User: The target is an ABM domain-containing protein: MIRFRVGEAVQREFGPRLAAAVEVLSRQKGFVAARTGRNVDDPELLALTMEWENVGSYRRALSPFEVKMAAVPLLSEAIDEPTAYESFEAAHLP
The starting antibody Fv, numbered sequentially along each chain, is: VH: QVQLVQSGAEVKKPGASVKVSCKASGYTFTSNFMQWVRQAPGQGLEWMGEIIPDDNEAEYTENFKDRVTMTRDTSTSTVYMELSSLRSEDTAVYYCAREILRKGLFKLFDVWGQGTLVTVSS VL: DIQMTQSPSSLSASVGDRVTITCGASENIDILLNWYQQKPGKAPKLLIYGASNLADGVPSRFSGSGSGTDFTLTISSLQPEDFATYYCQNTFESPYTFGQGTKVEIK

The predicted pose of the binder on its target:
Amino acid sequence: MIRFRVGEAVQREFGPRLAAAVEVLSRQKGFVAARTGRNVDDPELLALTMEWENVGSYRRALSPFEVKMAAVPLLSEAIDEPTAYESFEAAHLP
Amino acid sequence: QVQLVQSGAEVKKPGASVKVSCKASGYTFTSNFMQWVRQAPGQGLEWMGEIIPDDNEAEYTENFKDRVTMTRDTSTSTVYMELSSLRSEDTAVYYCAREILRKGLFKLFDVWGQGTLVTVSS
Amino acid sequence: DIQMTQSPSSLSASVGDRVTITCGASENIDILLNWYQQKPGKAPKLLIYGASNLADGVPSRFSGSGSGTDFTLTISSLQPEDFATYYCQNTFESPYTFGQGTKVEIK
């Protein structure tokens, strides 16, 4: 899950950039799905959620040149936080 | 706390092989790339390659791909780097390092092992 | 392979000085560059990632700047504990090459 704080004045130009990055990432080996969302209580807070077959596929997806050209400028604007999560069932939390 | 603990120093003859271990603790071993970097005495850092323990896939620099093998044992959370056909210029400290990601794209070698001195002498 | 060239190879400075180290890449690597500090007998320590982001626990006197092929590490007020060798690293594409290092000595 990757979050962005995008001021209202720049959201119009941000949307196409987000879509282009998602499109490039969607072609990478191991990609499953992506969703974009806007926080209903804070409309400047946007989220990109992606699902991958495994963590290795996600980490390798950042290597191709086309991904870097499309995604690096966008992702550099992300909120500075860890973004990779592994799936788990809540009842199995240790 | 995240720790990487490497095997001890080794002395080898030219033509031999060495296998350095790197035992990880304090994080999900299979979910992060493990990096290998060496440093010859008085010299800079040289990236050798990486392995992701999840699927045991590795990538090596061209200089090493014919002589290096990186493997892992998930039951012991340990990565191995084996270098064959040793030469005197392979005398170096060999480091393992964990990679993490920030903002979904920045690769950080954030935790390093203590280093393993491999000495190759005739 | 992307070559990383640091300048200077070594420098001497006094405590309190502003120190600047440069790193040049042979190809455009955008902002995908890290800086490390290494003290004698120790493993490298990450200082800066993504050209300008300070790693956790690194003092604010360290800063990084640059994009494309030209990058700079700055220590705004040199401290005795900053005596070390500094390395830049390409993280744009493998091999993830390092610069040759810059040794900073305290006068």
């Amino acid at each position: 899950m990757i979050r962005f704080r995008v001021g209202e004045a720049v959201q119009r130009e941000f949307g196409p950039r987000l879509a282009a990055a998602v499109e490039v990432l969607s072609r990478q080996k191991g990609f499953v799905a992506a969703r974009t969302g806007r926080n209903v209580d804070d409309p400047e807070l946007l989220a990109l959620t992606m699902e991958w077959e495994n963590v290795g596929s996600y980490r390798r997806a950042l290597s191709p040149f086309e991904v870097k050209m499309a995604a690096v400028p966008l992702l550099s604007e992300a909120i500075d936080e860890p973004t990779a999560y592994e799936s788990f069932e809540a009842a199995h939390l240790p | 706390q995240v720790q990487l603990v490497q095997s001890g120093a080794e002395v080898k003859k030219p033509g031999a092989s060495v296998k350095v271990s790197c035992k990880a603790s304090g994080y999900t071993f299979t979910s992060n790339f493990m990096q290998w970097v060496r440093q010859a005495p008085g010299q800079g850092l040289e990236w050798m390659g990486e392995i992701i323990p999840d699927d045991n896939e590795a990538e090596y620099t061209e200089n090493f791909k014919d002589r290096v093998t990186m493997t892992r044992d998930t039951s012991t959370s340990t990565v191995y780097m084996e270098l064959s056909s040793l030469r005197s210029e392979d005398t170096a400290v060999y480091y393992c390092a964990r990679e993490i990601l920030r903002k979904g794209l920045f690769k950080l070698f954030d935790v390093w092992g203590q280093g393993t001195l491999v000495t190759v002498s005739s | 392979d992307i070559q990383m060239t640091q300048s200077p190879s070594s420098l001497s400075a006094s405590v309190g000085d502003r120190v600047t180290i440069t790193c040049g890449a042979s190809e455009n690597i955008d902002i995908l560059l890290n800086w490390y500090q290494q003290k004698p007998g120790k493993a490298p320590k990450l200082l800066i990632y993504g050209a300008s982001n300070l790693a956790d626990g690194v003092p604010s006197r360290f800063s990084g700047s640059g994009s494309g092929t030209d990058f700079t590490l700055t220590i705004s007020s040199l401290q005795p504990e900053d005596f070390a060798t500094y390395y830049c690293q390409n993280t744009f594409e493998s091999p993830y090459t390092f610069g040759q290092g810059t040794k900073v000595e305290i006068k």

Model: Every structure and binding outcome here is a computed prediction, and none is measured.

User: What happens to binding with phenylalanine in place of VH's partner-chain residue VL Tyr49?

Model: It likely stays about the same, so the swap is not kept. This framework tyrosine hydrogen-bonds to the target's Asp80, which phenylalanine, lacking the hydroxyl, only grazes. That bond seems to add little.

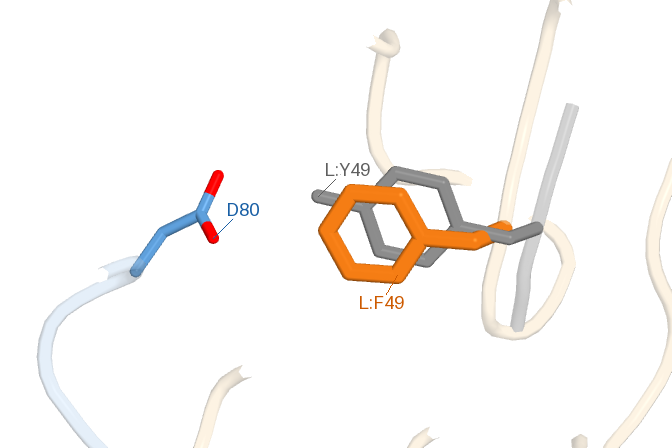
Phenylalanine in place of VL Tyr49 near Asp80, with the old side chain gray, the new one orange and target residues blue. These views use one predicted model apiece and draw its polar contacts as dashes; the text counts only contacts that most of the models share.

User: Does leucine in place of VH Phe33 gain or lose affinity?

Model: It gains predicted affinity, and this candidate becomes the parent sequence. Both side chains rest against the target's Arg59 from CDR-H1, so the contacts don't explain the gain. The smaller leucine may simply fit better.

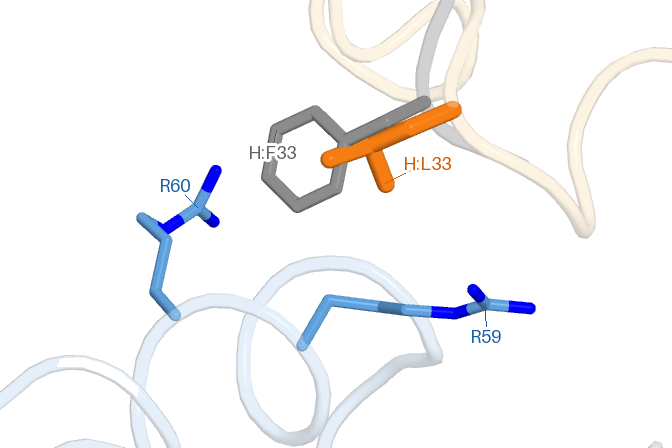
Leucine in place of VH Phe33, with the target's Arg59 and Arg60.

User: Does tyrosine in place of VH Phe106 bind more tightly than the parent sequence?

Model: No, less tightly in the prediction. This CDR-H3 phenylalanine lies against the target's Leu75 and Ser76, whereas tyrosine only brushes Ser76 and Asp80. VH Leu101 also loses the target's Arg59. The added hydroxyl may keep the ring from settling.

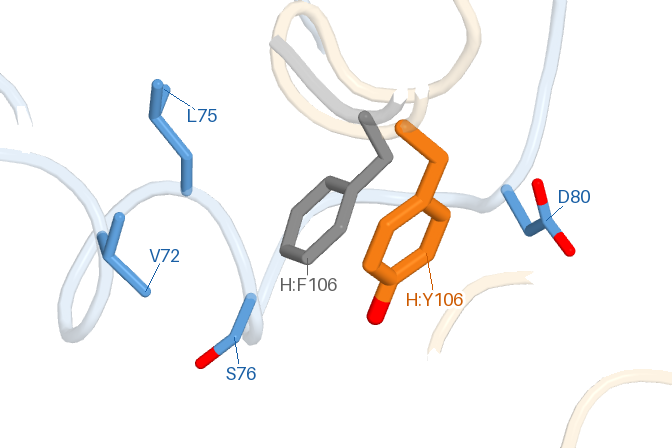
Tyrosine in place of VH Phe106, with the target's Val72, Leu75, Ser76 and Asp80.

User: Is glutamine in place of VH Glu99 bad news for binding?

Model: Yes, predicted binding falls. The CDR-H3 glutamate forms a salt bridge with the target's Arg59. Glutamine, similar in shape but uncharged, hardly reaches that arginine and apparently offers nothing in exchange.

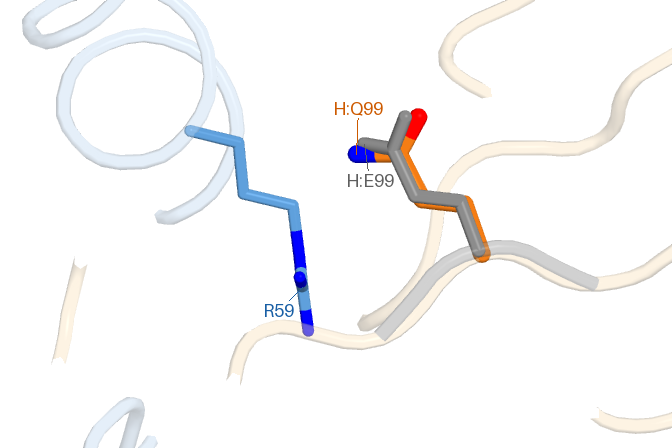
Glutamine in place of VH Glu99, with the target's Arg59.

User: With glycine in place of both VH Ser31 and VL Tyr96, is binding more or less avid?

Model: It is predicted to be more avid, and both swaps enter the parent sequence. VH Ser31 hydrogen-bonds to the target's Arg59 and Glu86, while glycine makes only faint contact. VL position 96 has no lasting target contact either way. VH Phe106 now reaches the target's Val72, so the loops may settle differently, but neither swap can be credited alone.

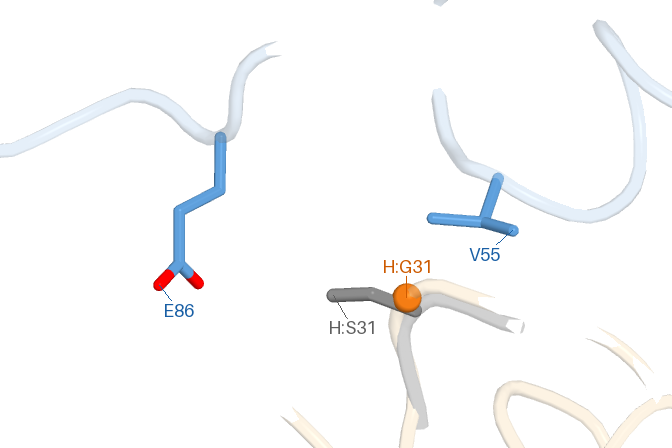
Glycine in place of VH Ser31, with the target's Val55 and Glu86.

User: True or false: on this parent sequence, tyrosine in place of VH Phe106 costs binding.

Model: True, and the predicted loss is large. Phenylalanine now covers the target's Val72, Leu75 and Ser76, while tyrosine only skims Ser76. The salt bridge from VH Glu99 also disappears. Both backgrounds suggest that this mostly nonpolar patch accommodates the hydroxyl poorly.

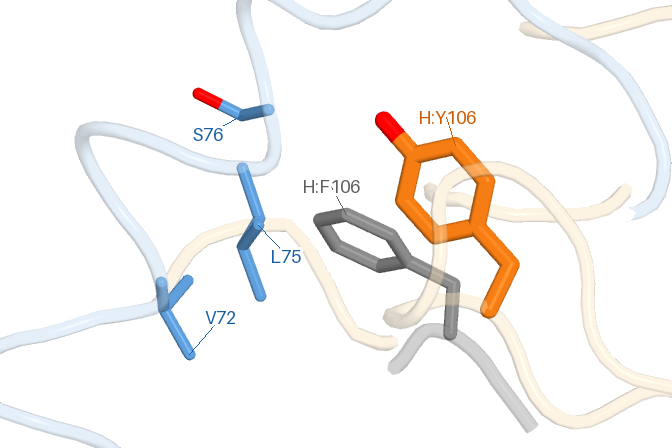
Tyrosine in place of VH Phe106, with the target's Val72, Leu75 and Ser76.

User: What happens with serine in place of VH Thr28 and arginine in place of VL Leu32?

Model: Binding likely drops sharply. Serine keeps threonine's hydrogen bond to the target's Glu86 but loses its packing. In CDR-L1, leucine touches the target's Lys68 and Val72, and arginine keeps only Val72. Repulsion from the lysine is plausible, though the swaps aren't separated.

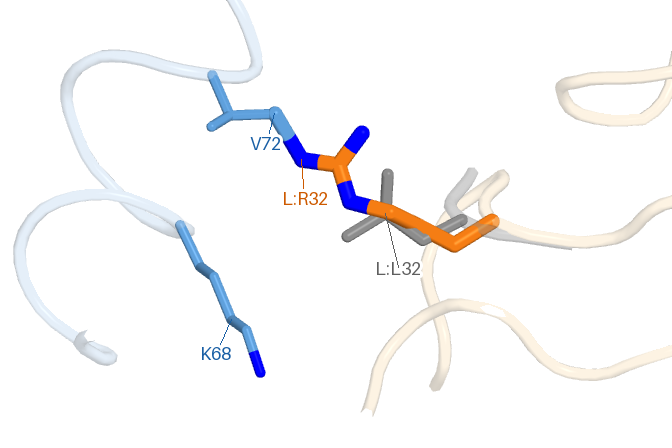
Arginine in place of VL Leu32, with the target's Lys68 and Val72.

User: Does phenylalanine in place of VH Leu101 gain or lose affinity?

Model: It loses a great deal of predicted affinity. Leucine nestles among the target's Tyr58, Arg59 and Leu62, while phenylalanine meets only Arg59, and VH Glu99 loses its salt bridge. The rigid ring is probably too bulky for this spot on the helix.

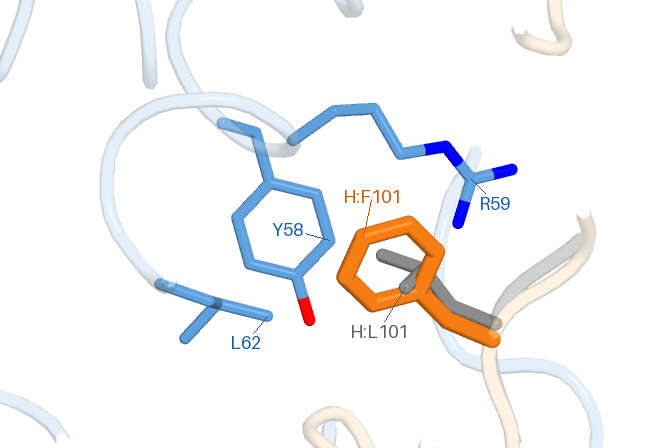
Phenylalanine in place of VH Leu101, with the target's Tyr58, Arg59 and Leu62.

User: Do isoleucine in place of VH Thr28 and proline in place of VH Glu99 tighten binding?

Model: No, it is modelled as about equally tight, so the parent sequence stands. Isoleucine touches the target's Glu86 without threonine's hydrogen bond, and proline gives up the salt bridge to its Arg59. New contacts from VH Ile52 and VH Glu57 to the target's Arg60 may compensate. That bridge seems replaceable in some settings.

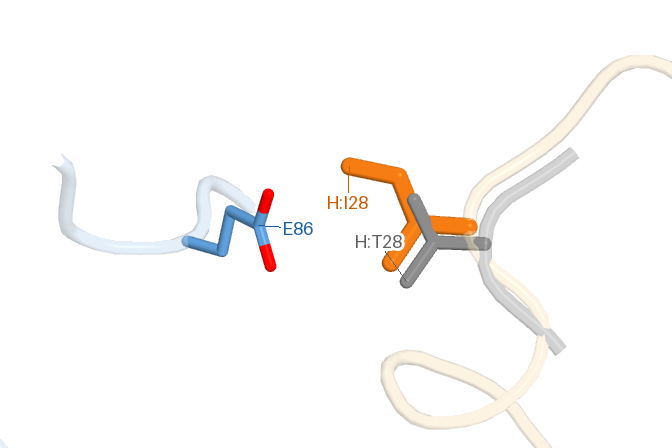
Isoleucine in place of VH Thr28, with the target's Glu86.

User: Are histidine in place of VH Lys107 and tyrosine in place of VL Leu32 bad news?

Model: Yes, predicted binding is far weaker. In the parent sequence, the lysine just grazes the target's Ser63, and the leucine meets its Lys68 and Val72. This candidate has no reliably modelled position on the target, so contacts can't show which swap is responsible.

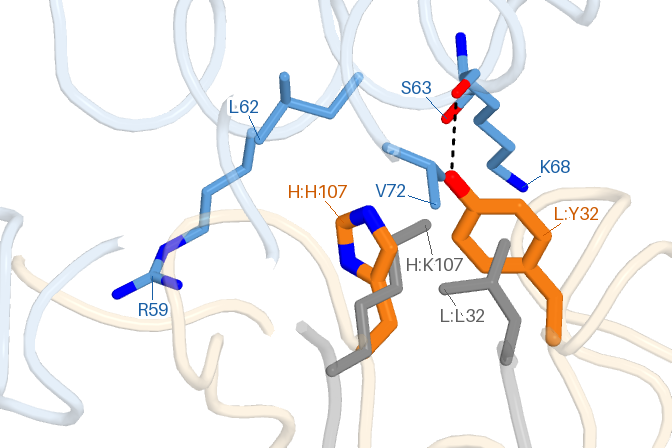
Tyrosine in place of VL Leu32 and histidine in place of VH Lys107, with the target's Arg59, Leu62, Ser63, Lys68 and Val72.

User: With arginine in place of VH Gly31, is binding more or less avid?

Model: Less avid, by prediction. Unlike glycine, arginine leans on the target's Val55 and forms a salt bridge with its Glu86. However, VH Thr28 loses Glu86 and VH Asp54 loses Val55, so the long side chain appears to displace useful neighbours.

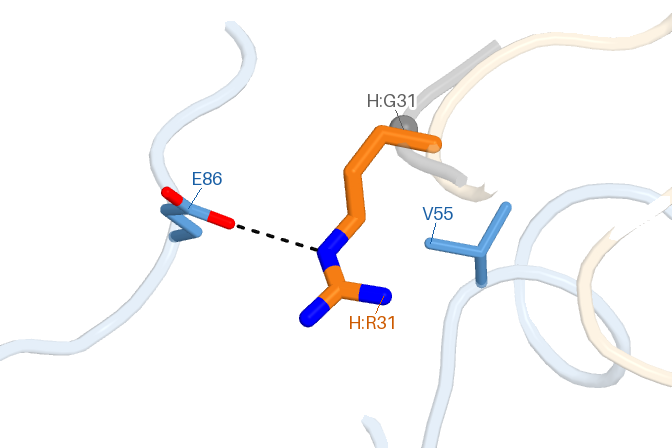
Arginine in place of VH Gly31, with the target's Val55 and Glu86.

User: True or false: arginine in place of VH Glu57 costs binding.

Model: True, the computed loss is large. This CDR-H2 glutamate forms a salt bridge with the target's Arg60. The swap puts two positive charges close together, probably turning attraction into repulsion.

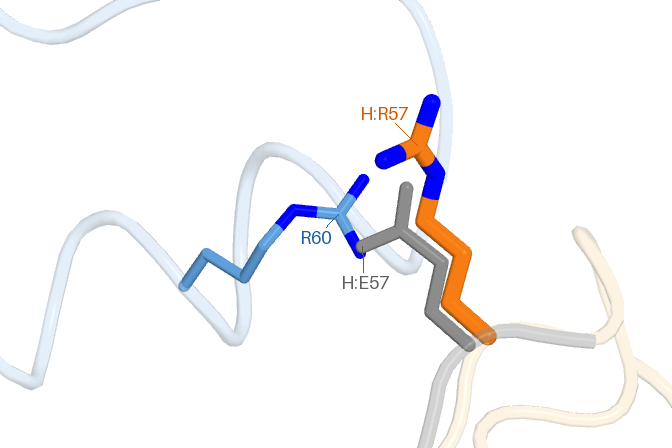
Arginine in place of VH Glu57, with the target's Arg60.

User: What happens with valine in place of VH Leu105 and proline in place of VL Phe92?

Model: Binding likely falls steeply. Valine keeps the target's Val72 and Leu75 but no longer reaches Leu62 or Ala71. In CDR-L3, proline keeps a backbone hydrogen bond to the target's Lys68 but loses the ring's packing against Phe65, Lys68 and Met69. Both swaps shrink the nonpolar contact, and either could be responsible.

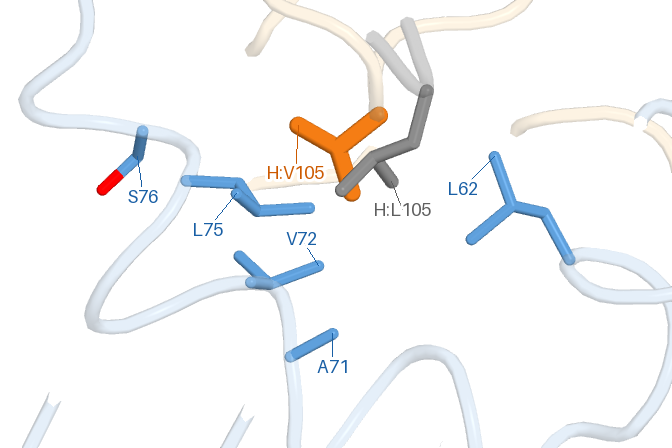
Valine in place of VH Leu105, with the target's Leu62, Ala71, Val72, Leu75 and Ser76.

User: Does serine in place of VH Arg102 gain or lose affinity?

Model: It loses predicted affinity. Arginine forms a salt bridge with the target's Asp80 and touches Glu81. In a shifted pose, serine instead meets the target's Pro82 and hydrogen-bonds to Thr83 and Ala84. These bonds apparently don't make up for the charge pairing with that acidic loop.

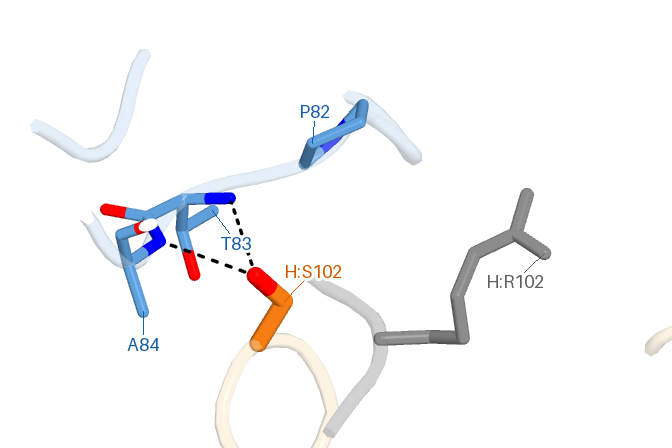
Serine in place of VH Arg102, with the old binder laid onto the new pose beside the target's Pro82, Thr83 and Ala84.

User: Do histidine in place of VH Asn32 and glutamate in place of VH Asp54 tighten binding?

Model: Yes, it is predicted to be tighter, and both join the parent sequence. Histidine gives up asparagine's hydrogen bond to the target's Arg59. Where aspartate touches only the target's Val55, the longer glutamate also meets Asn54 and hydrogen-bonds to the backbone of Val55 and Gly56. An acid suits the exposed amides at the start of a helix, though its share of the gain isn't isolated.

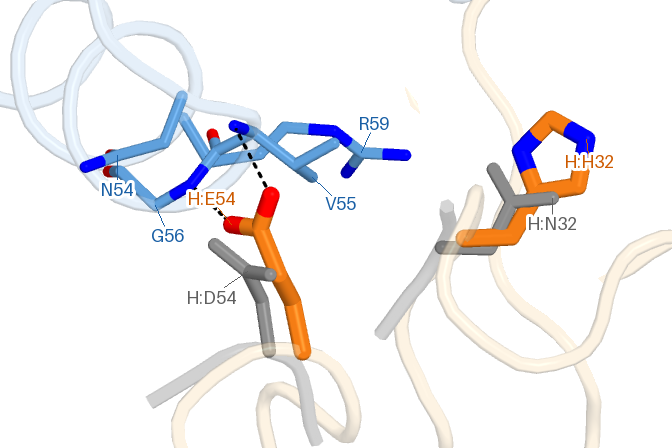
Glutamate in place of VH Asp54 and histidine in place of VH Asn32, with the target's Asn54, Val55, Gly56 and Arg59.

User: Is tyrosine in place of VH Leu105 bad news?

Model: No, predicted binding improves, making this the parent sequence. Tyrosine retains leucine's contacts with the target's Leu62, Ala71, Val72 and Leu75, extends to Lys68, and hydrogen-bonds to Lys68 and the Leu62 backbone. The ring probably fills the space better, with partners for its hydroxyl, outweighing a lost salt bridge between VH Asp55 and the target's Arg60.

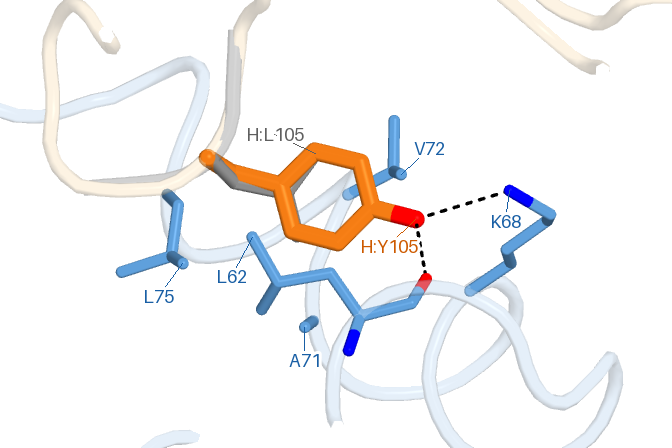
Tyrosine in place of VH Leu105, with the target's Leu62, Lys68, Ala71, Val72 and Leu75.

User: With glutamate in place of VH Gly104 and histidine in place of VL Gly96, is binding more or less avid?

Model: Much less avid, in the model. VH Gly104 hydrogen-bonds through its backbone to the target's Tyr58. Glutamate bonds to the target's Tyr58 and Thr83 but presses against Ile2 and Leu75, while VH Leu101 loses Tyr58. The histidine, like its predecessor, makes no lasting target contact. Burying a charge may be costly, but either swap could contribute.

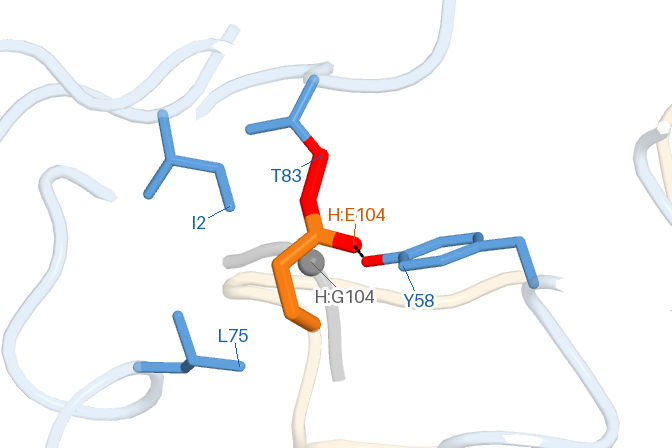
Glutamate in place of VH Gly104, with the target's Ile2, Tyr58, Leu75 and Thr83.

User: Which candidate is best overall?

Model: The one that introduces VH Tyr105, which also carries VH Gly31, His32, Leu33 and Glu54, and VL Gly96. It is predicted to bind far better than the start, with a confidently modelled interface: VH: QVQLVQSGAEVKKPGASVKVSCKASGYTFTGHLMQWVRQAPGQGLEWMGEIIPEDNEAEYTENFKDRVTMTRDTSTSTVYMELSSLRSEDTAVYYCAREILRKGYFKLFDVWGQGTLVTVSS VL: DIQMTQSPSSLSASVGDRVTITCGASENIDILLNWYQQKPGKAPKLLIYGASNLADGVPSRFSGSGSGTDFTLTISSLQPEDFATYYCQNTFESPGTFGQGTKVEIK

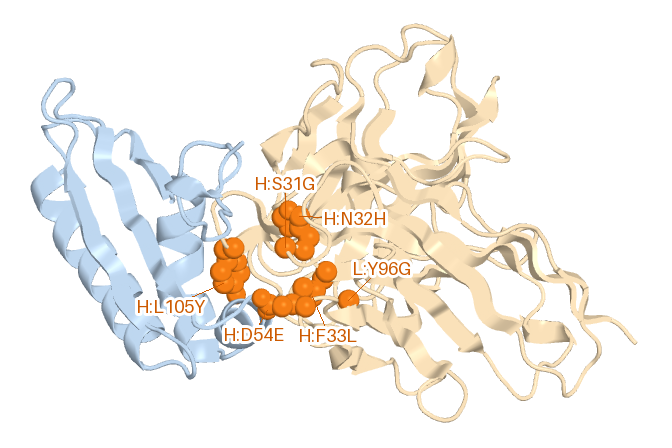
The whole final complex, with the target pale blue, the binder pale orange and side chains that differ from the start as orange spheres.

User: What does this target want from a binder?

Model: The predictions favor a closely fitted CDR-H3 on the target's helical face: leucine at VH 101 against Tyr58, Arg59 and Leu62, tyrosine at VH 105 reaching from Leu62 to Leu75, and phenylalanine at VH 106 over Val72, Leu75 and Ser76. Around that core they favor complementary charges, with VH Glu57 facing the target's Arg60, VH Arg102 facing Asp80 and, less strictly, VH Glu99 facing Arg59. Leucine is preferred to phenylalanine at VH 33.

Paired swaps suggest, less firmly, glutamate at VH 54, glycine at VH 104 and VL 96, and keeping the nonpolar VL Leu32 and Phe92. The predictions disfavor phenylalanine at VH 101, a hydroxyl on the VH 106 ring, arginine at VH 31 and a positive charge beside the target's Arg60, and they reward new contacts mainly when the core stays in place.